User: What surface does the binder cover on this target, a DUF4259 domain-containing protein from Streptosporangiales?

Target: MGAWDYGPFDNDGALDLLGELDGVDDVAAAVTRAMREMLDADDYIEGPDMSGAVAVACLVAARRSRSPEAGNASTWLTANPFDVSDDLRKLAAETLERALRPDDNELYDLWAEAEALDIWTTRLQPYRTALR

Starting minibinder: SEEEARARLAAMNEEERRAAVRRFVGEAFDEVDDFLAEHGPSLSEEQISDVQRIGINRIFAFIRMVREVAAQ

Advisor: It covers the target's N-terminal stretch, including Ala3, Trp4 and Asp12, and a neighbouring helical patch where Leu110 and Trp111 lie among acidic residues. The binder approaches mainly with its third helix. All structures and binding effects here are computed, not measured.

User: Should I56F be considered a downgrade from the starting design?

Advisor: No, it is a predicted upgrade. On the binder's third helix, Ile56 packs against the target's Ala3 and Trp4. Phenylalanine also reaches Asp5, Tyr6 and Trp111, so the ring probably covers this aromatic patch more fully. I56F becomes the incumbent, the best design so far.

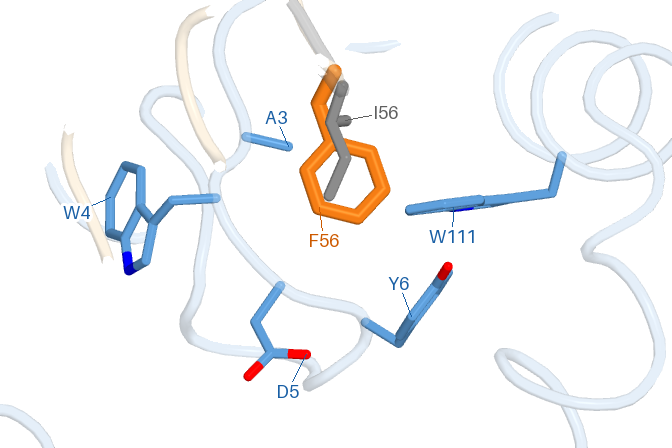
I56F beside target Ala3, Trp4, Asp5, Tyr6 and Trp111, with the old side chain gray, the new one orange and target residues blue. Each close-up shows one of several predicted models, with close polar atoms joined by dashes; only those that persist from model to model count as bonds in the text.

User: I'm tempted to drop the combination F56W, N57D and I63Q. Would I miss a better binder?

Advisor: No, predicted binding declines sharply. The binder shifts, and its Trp56 trades the target's Ala3, Asp5 and Tyr6 for Asp10, Asn11 and Asp12. Asp57 loses asparagine's hydrogen bond to the Ala3 backbone and sits near the like-charged Asp12. Gln63 keeps Leu110 but loses isoleucine's contacts with Glu113 and Ala114. Any of these could contribute.

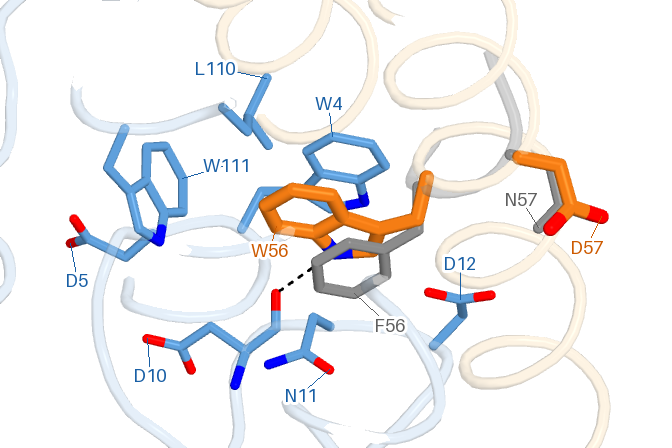
F56W and N57D near target Trp4, Asp10, Asp12 and Trp111, with the old binder laid onto the new pose.

User: Claim: R67Y binds better than the incumbent. Agree or disagree?

Advisor: Disagree; it is predicted to bind far worse. The binder's Arg67, late in the third helix, hydrogen-bonds to the target's Tyr44 and forms salt bridges with Asp109 and Glu113. Tyrosine yields no reliable complex, plausibly because it cannot supply the positive charge.

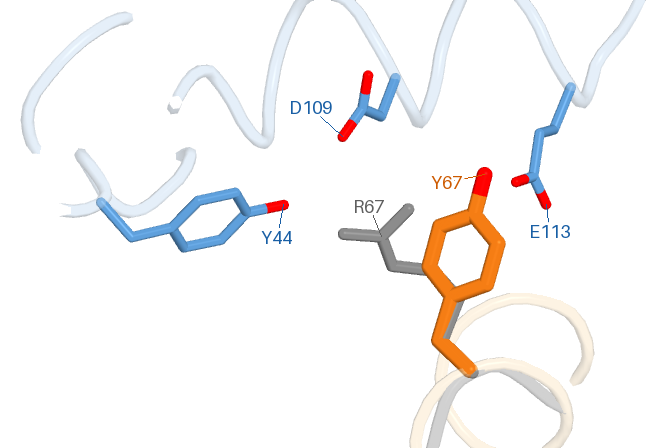
R67Y laid onto the incumbent's pose near target Tyr44, Asp109 and Glu113.

User: Is binding enhanced by R67E?

Advisor: No, it is greatly diminished in the prediction, with no trustworthy binding arrangement. Glutamate would put a negative charge where arginine pairs with the target's Asp109 and Glu113. Together with tyrosine's result, this suggests that the site favors a positive partner.

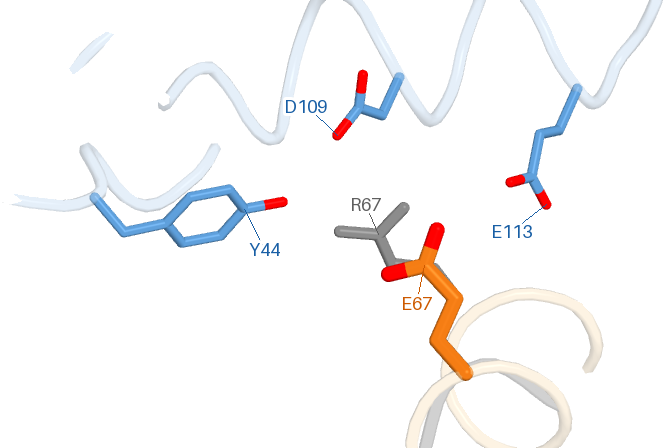
R67E laid onto the incumbent's pose near target Tyr44, Asp109 and Glu113.

User: What's the verdict on R22A, R64Y and R67H together?

Advisor: Unfavorable, with much weaker predicted binding. The binder's Arg22, on the second helix, only grazes the target's Glu115, but Arg64 pairs with Glu106 and Arg67 with Asp109 and Glu113. The variant has no dependable pose. Removing so much positive charge opposite an acidic surface is a likely cause, though the blame cannot be divided.

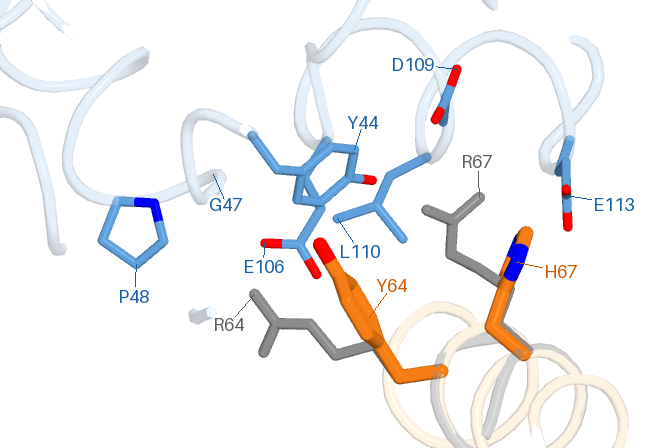
R64Y and R67H laid onto the incumbent's pose near target Tyr44, Glu106, Asp109 and Glu113.

User: I'm planning to introduce G26A, E45A and F56T. What happens to binding?

Advisor: Predicted binding increases, and all three replacements join the incumbent. Position 26, on the binder's second helix, has no lasting target contact before or after. Ala45, on the third, newly brushes the target's Ala70 and Gly71. Thr56 keeps only Tyr6 and Trp111, and the binder resettles, bringing its Phe29 against Met1 and Ala116. The smaller side chain may permit this pose, while alanine generally favors helices, but this round cannot separate their effects.

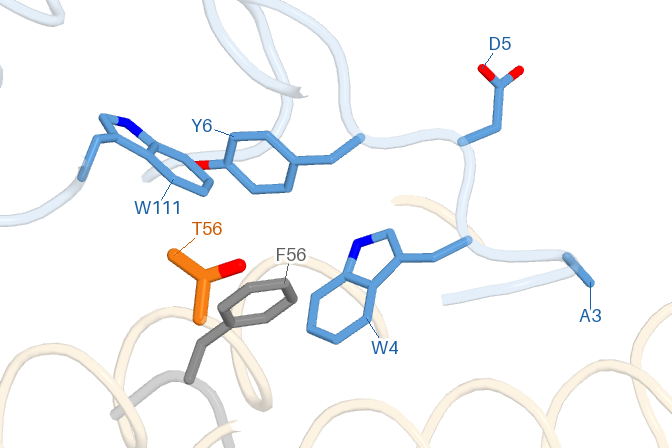
F56T beside target Ala3, Trp4, Asp5, Tyr6 and Trp111.

User: Should R64Y on its own be considered a downgrade?

Advisor: Yes, a predicted downgrade. On the binder's third helix, Arg64 forms a salt bridge with the target's Glu106 and lies against Leu110. Tyrosine touches both but has no charge. The binder's Arg67 switches its salt bridge from Asp109 to Glu106, apparently an incomplete compensation.

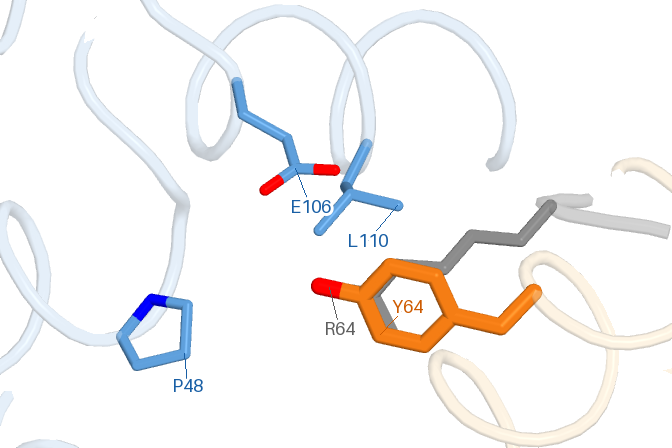
R64Y beside target Pro48, Glu106 and Leu110.

User: I'm tempted to drop Q52Y. Would I miss a better binder?

Advisor: No, predicted binding falls steeply. The binder's Gln52, on the third helix, nestles against the target's Trp4, Asp5 and Tyr6, hydrogen-bonding to the Asp5 backbone and to Asp10. Tyrosine gives no credible pose. A bulky ring probably cannot reproduce the amide's bonds in that space.

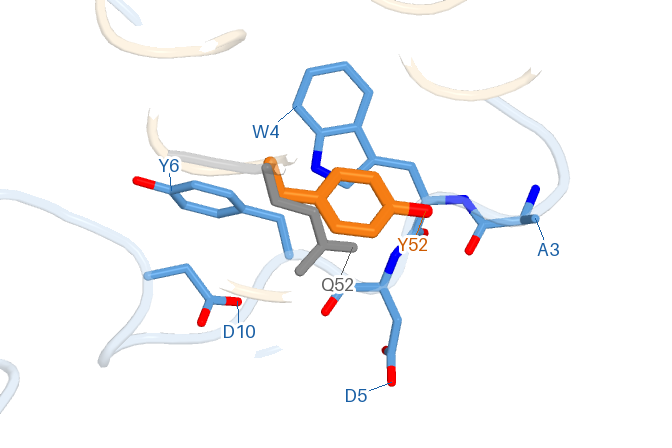
Q52Y laid onto the incumbent's pose near target Trp4, Asp5, Tyr6 and Asp10.

User: Claim: F29E, S49N and R53Y together beat the incumbent. Agree or disagree?

Advisor: Disagree; the modelled binding is far worse. The binder's Phe29 rests on the target's Met1, Trp4 and Ala116, whereas glutamate just skims Ala114. On the third helix, Asn49 touches Trp4 instead of making serine's hydrogen bond to Asp10, and Tyr53 swaps arginine's salt bridge with Asp12 for a hydrogen bond. The pose moves, and the binder's Asp33 loses its backbone bonds to Met1 and Gly2. No single replacement can be blamed.

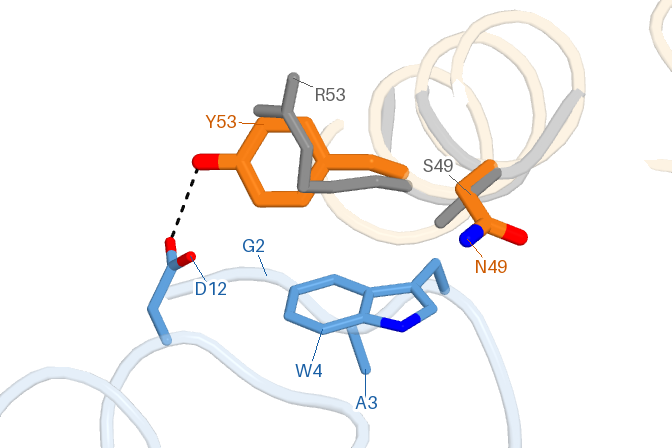
R53Y and S49N near target Gly2, Ala3, Trp4 and Asp12, with the old binder laid onto the new pose.

User: Is binding enhanced by S49E?

Advisor: No, predicted binding is severely diminished, and the complex becomes uncertain. The binder's small Ser49 hydrogen-bonds to the target's Asp10. Glutamate is longer and negatively charged, so crowding and repulsion are both plausible.

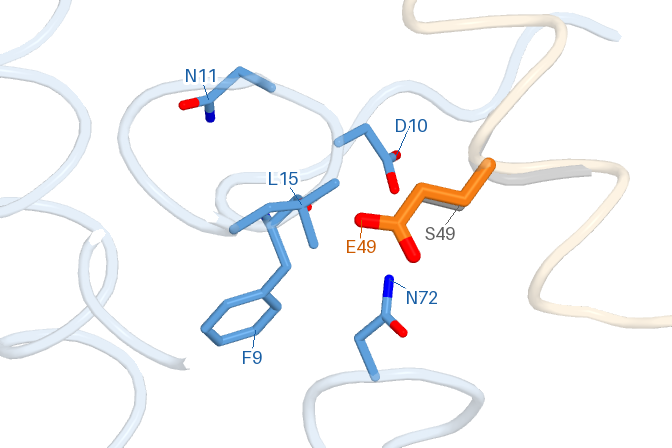
S49E laid onto the incumbent's pose near target Phe9, Asp10, Asn11 and Leu15.

User: What's the verdict on T56F?

Advisor: Unfavorable, with a large predicted loss. Phenylalanine regains the target's Ala3, Trp4 and Asp5, but the binder shifts: its Phe29 leaves Met1 and Ala116, and its Asp33 loses the Met1 backbone. Although phenylalanine improves on isoleucine in the starting design, threonine is preferred alongside Ala26 and Ala45, perhaps because it lets the second helix engage. More contacts at one residue need not make a better interface.

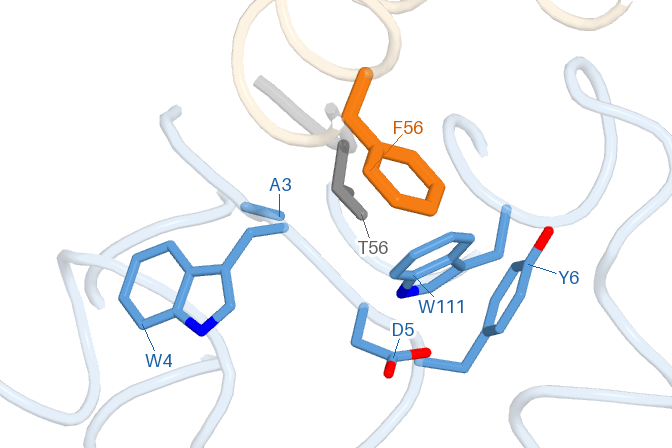
T56F beside target Ala3, Trp4, Asp5, Tyr6 and Trp111.

User: I'm planning to introduce V21I. What happens to binding?

Advisor: It increases in the prediction, so Ile21 joins the incumbent. On the binder's second helix, both valine and the slightly larger isoleucine make only glancing contact with the target's Glu113. Elsewhere, the binder's Phe60 gains contact with Leu107. A subtle packing adjustment is possible, but the contacts do not clearly explain the gain.

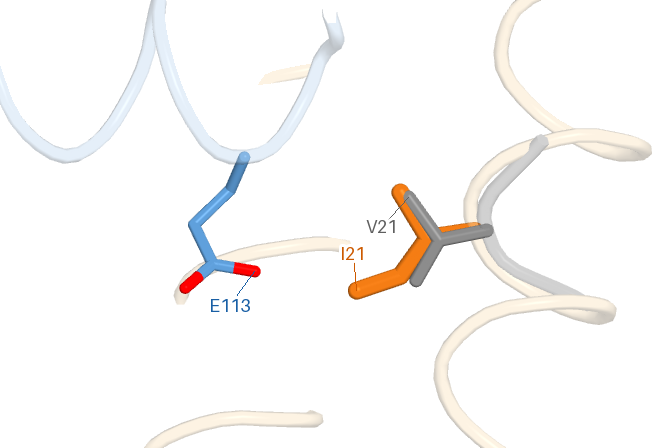
V21I beside target Glu113.

User: Should R64N be considered a downgrade?

Advisor: Yes, a large predicted downgrade, with no convincing pose. Short, neutral asparagine probably replaces neither arginine's salt bridge with the target's Glu106 nor its packing against Leu110. Tyrosine retains that packing, which may explain its milder loss.

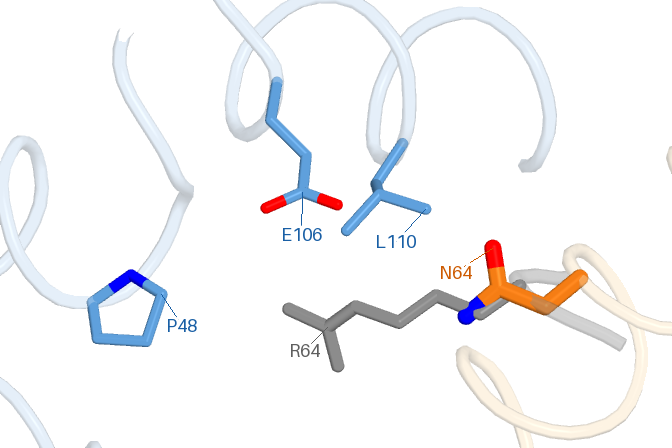
R64N laid onto the incumbent's pose near target Pro48, Glu106 and Leu110.

User: I'm tempted to drop Q52P. Would I miss a better binder?

Advisor: No, binding is expected to decline heavily. Proline keeps only the target's Trp4, losing Tyr6 and glutamine's hydrogen bonds to Asp5 and Asp10. The binder's Leu36 also leaves Ala3. Proline may distort the helix and, like tyrosine, lacks the amide that seems to suit this site.

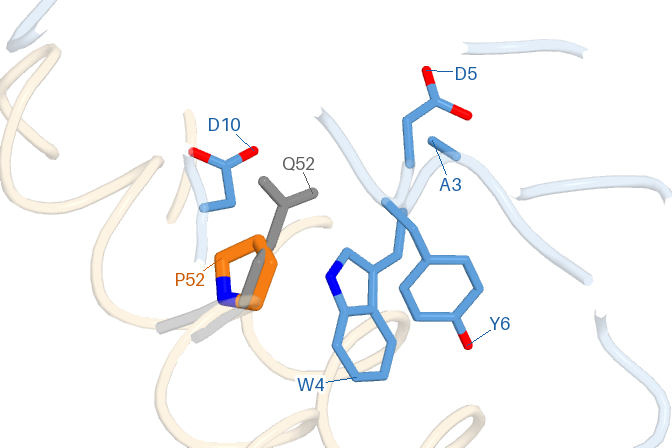
Q52P beside target Trp4, Asp5, Tyr6 and Asp10.

User: Claim: R53Y, N57H and R67Y together beat the incumbent. Agree or disagree?

Advisor: Disagree; predicted binding is far worse, and no reliable pose emerges. In the incumbent, Arg53 and Asn57 both engage the target's Asp12, while Arg67 holds Tyr44 and Asp109. R67Y is already damaging alone in an earlier design, so this says little about histidine at 57.

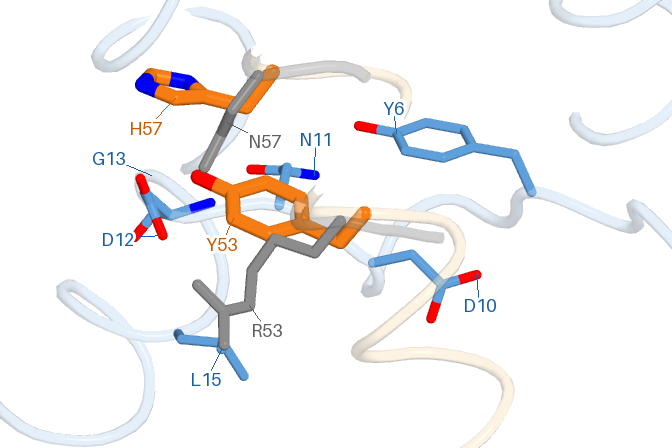
R53Y and N57H laid onto the incumbent's pose near target Asp10, Asn11, Asp12 and Leu15.

User: Is binding enhanced by F60I?

Advisor: No, it is strongly diminished in the prediction. Phe60, central on the binder's third helix, packs against the target's Leu107, Leu110 and Trp111. Isoleucine leaves the placement uncertain. It is hydrophobic too, so the ring's size and flat shape probably matter.

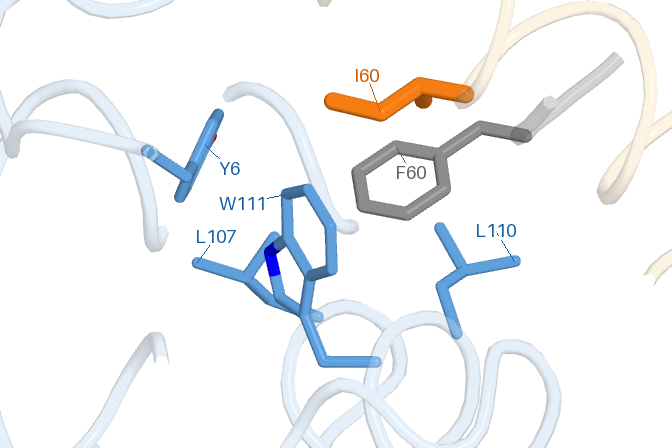
F60I laid onto the incumbent's pose near target Tyr6, Leu107, Leu110 and Trp111.

User: What's the verdict on R64Y now that Ile21 is present?

Advisor: Unfavorable, with weaker predicted binding again. Tyrosine now hydrogen-bonds to the target's Glu106 and still touches Leu110. The binder's Arg67 picks up Glu106 but loses its bond to Tyr44. A neutral hydrogen bond appears not to make up for Arg64's salt bridge.

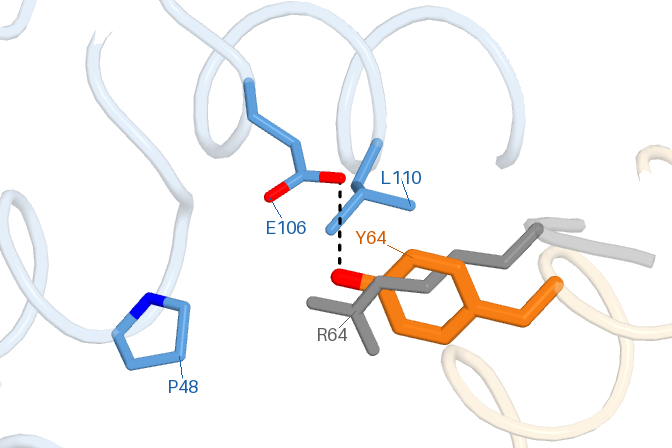
R64Y beside target Pro48, Glu106 and Leu110.

User: I'm planning to introduce D33E. What happens to binding?

Advisor: Predicted binding stays about the same, so the incumbent keeps Asp33. This second-helix residue hydrogen-bonds to the backbone of the target's Ala3. The longer glutamate bonds to the Gly2 backbone instead and touches Met1, seemingly an even trade.

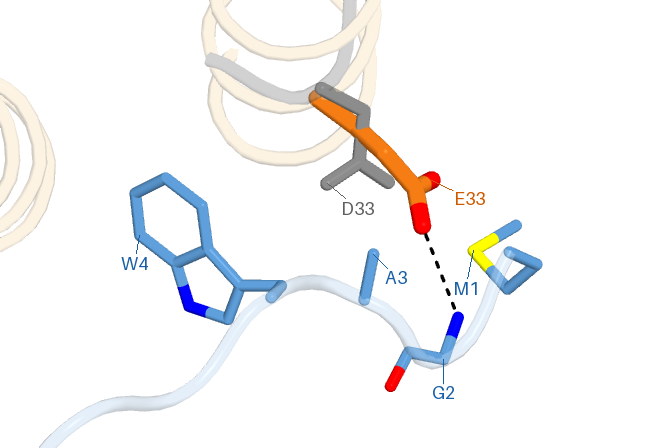
D33E beside target Met1, Gly2, Ala3 and Trp4.

User: Should R53Y on its own be considered a downgrade?

Advisor: Yes, a large predicted downgrade. The binder's Arg53 lies along the target's Asp10, Asn11 and Leu15 and forms a salt bridge with Asp12. Tyrosine keeps much of that packing but offers Asp12 only a hydrogen bond. The pose shifts, and the binder's Gln52 loses its bonds to Asp5 and Asp10, suggesting that arginine helps position its neighbour.

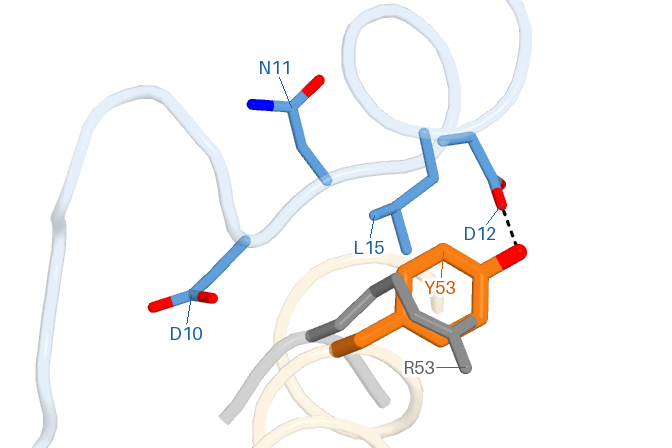
R53Y beside target Asp10, Asn11, Asp12 and Leu15.

User: Which design is best overall?

Advisor: The incumbent carrying V21I, G26A, E45A and I56T relative to the start. It is predicted to bind far better than the starting design, with a confidently modelled interface.

Final minibinder: SEEEARARLAAMNEEERRAAIRRFVAEAFDEVDDFLAEHGPSLSAEQISDVQRIGTNRIFAFIRMVREVAAQ

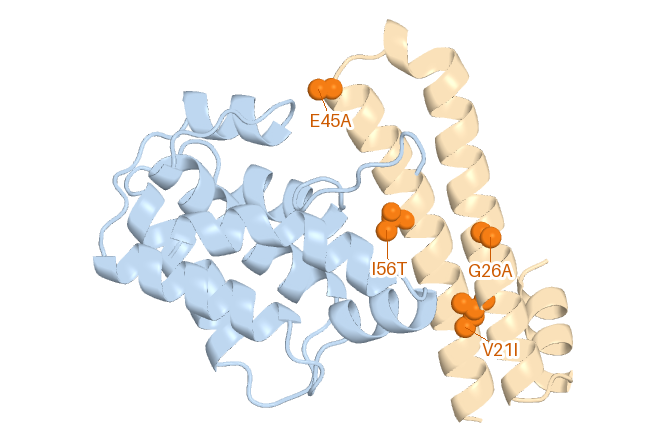
The whole final complex, with the target pale blue, the binder pale orange and side chains that differ from the start as orange spheres.

User: What does this target want from a binder?

Advisor: The predictions favor a third helix with a hydrophobic center flanked by partners for the target's acidic residues. The binder's Phe60 supplies a ring for Leu107, Leu110 and Trp111, with Ile63 packing nearby. Long, positive arginines at 53, 64 and 67 meet Asp12, Glu106 and Asp109, respectively. Small, polar Ser49 and the amide of Gln52 hydrogen-bond to Asp10, and Asn57 bonds to Asp12, though it is never tested alone.

In the final pose, the predictions favor compact Thr56 against the target's Tyr6 and Trp111, with the binder's second helix covering Trp4 through Phe29 and Val32. Isoleucine is preferred to valine at 21, and either aspartate or glutamate suits 33.

They disfavor removing those three arginines, putting glutamate at 49 or 67, placing tyrosine or proline at 52, trading the ring at 60 for isoleucine, and adding bulk at 56 that displaces the second helix.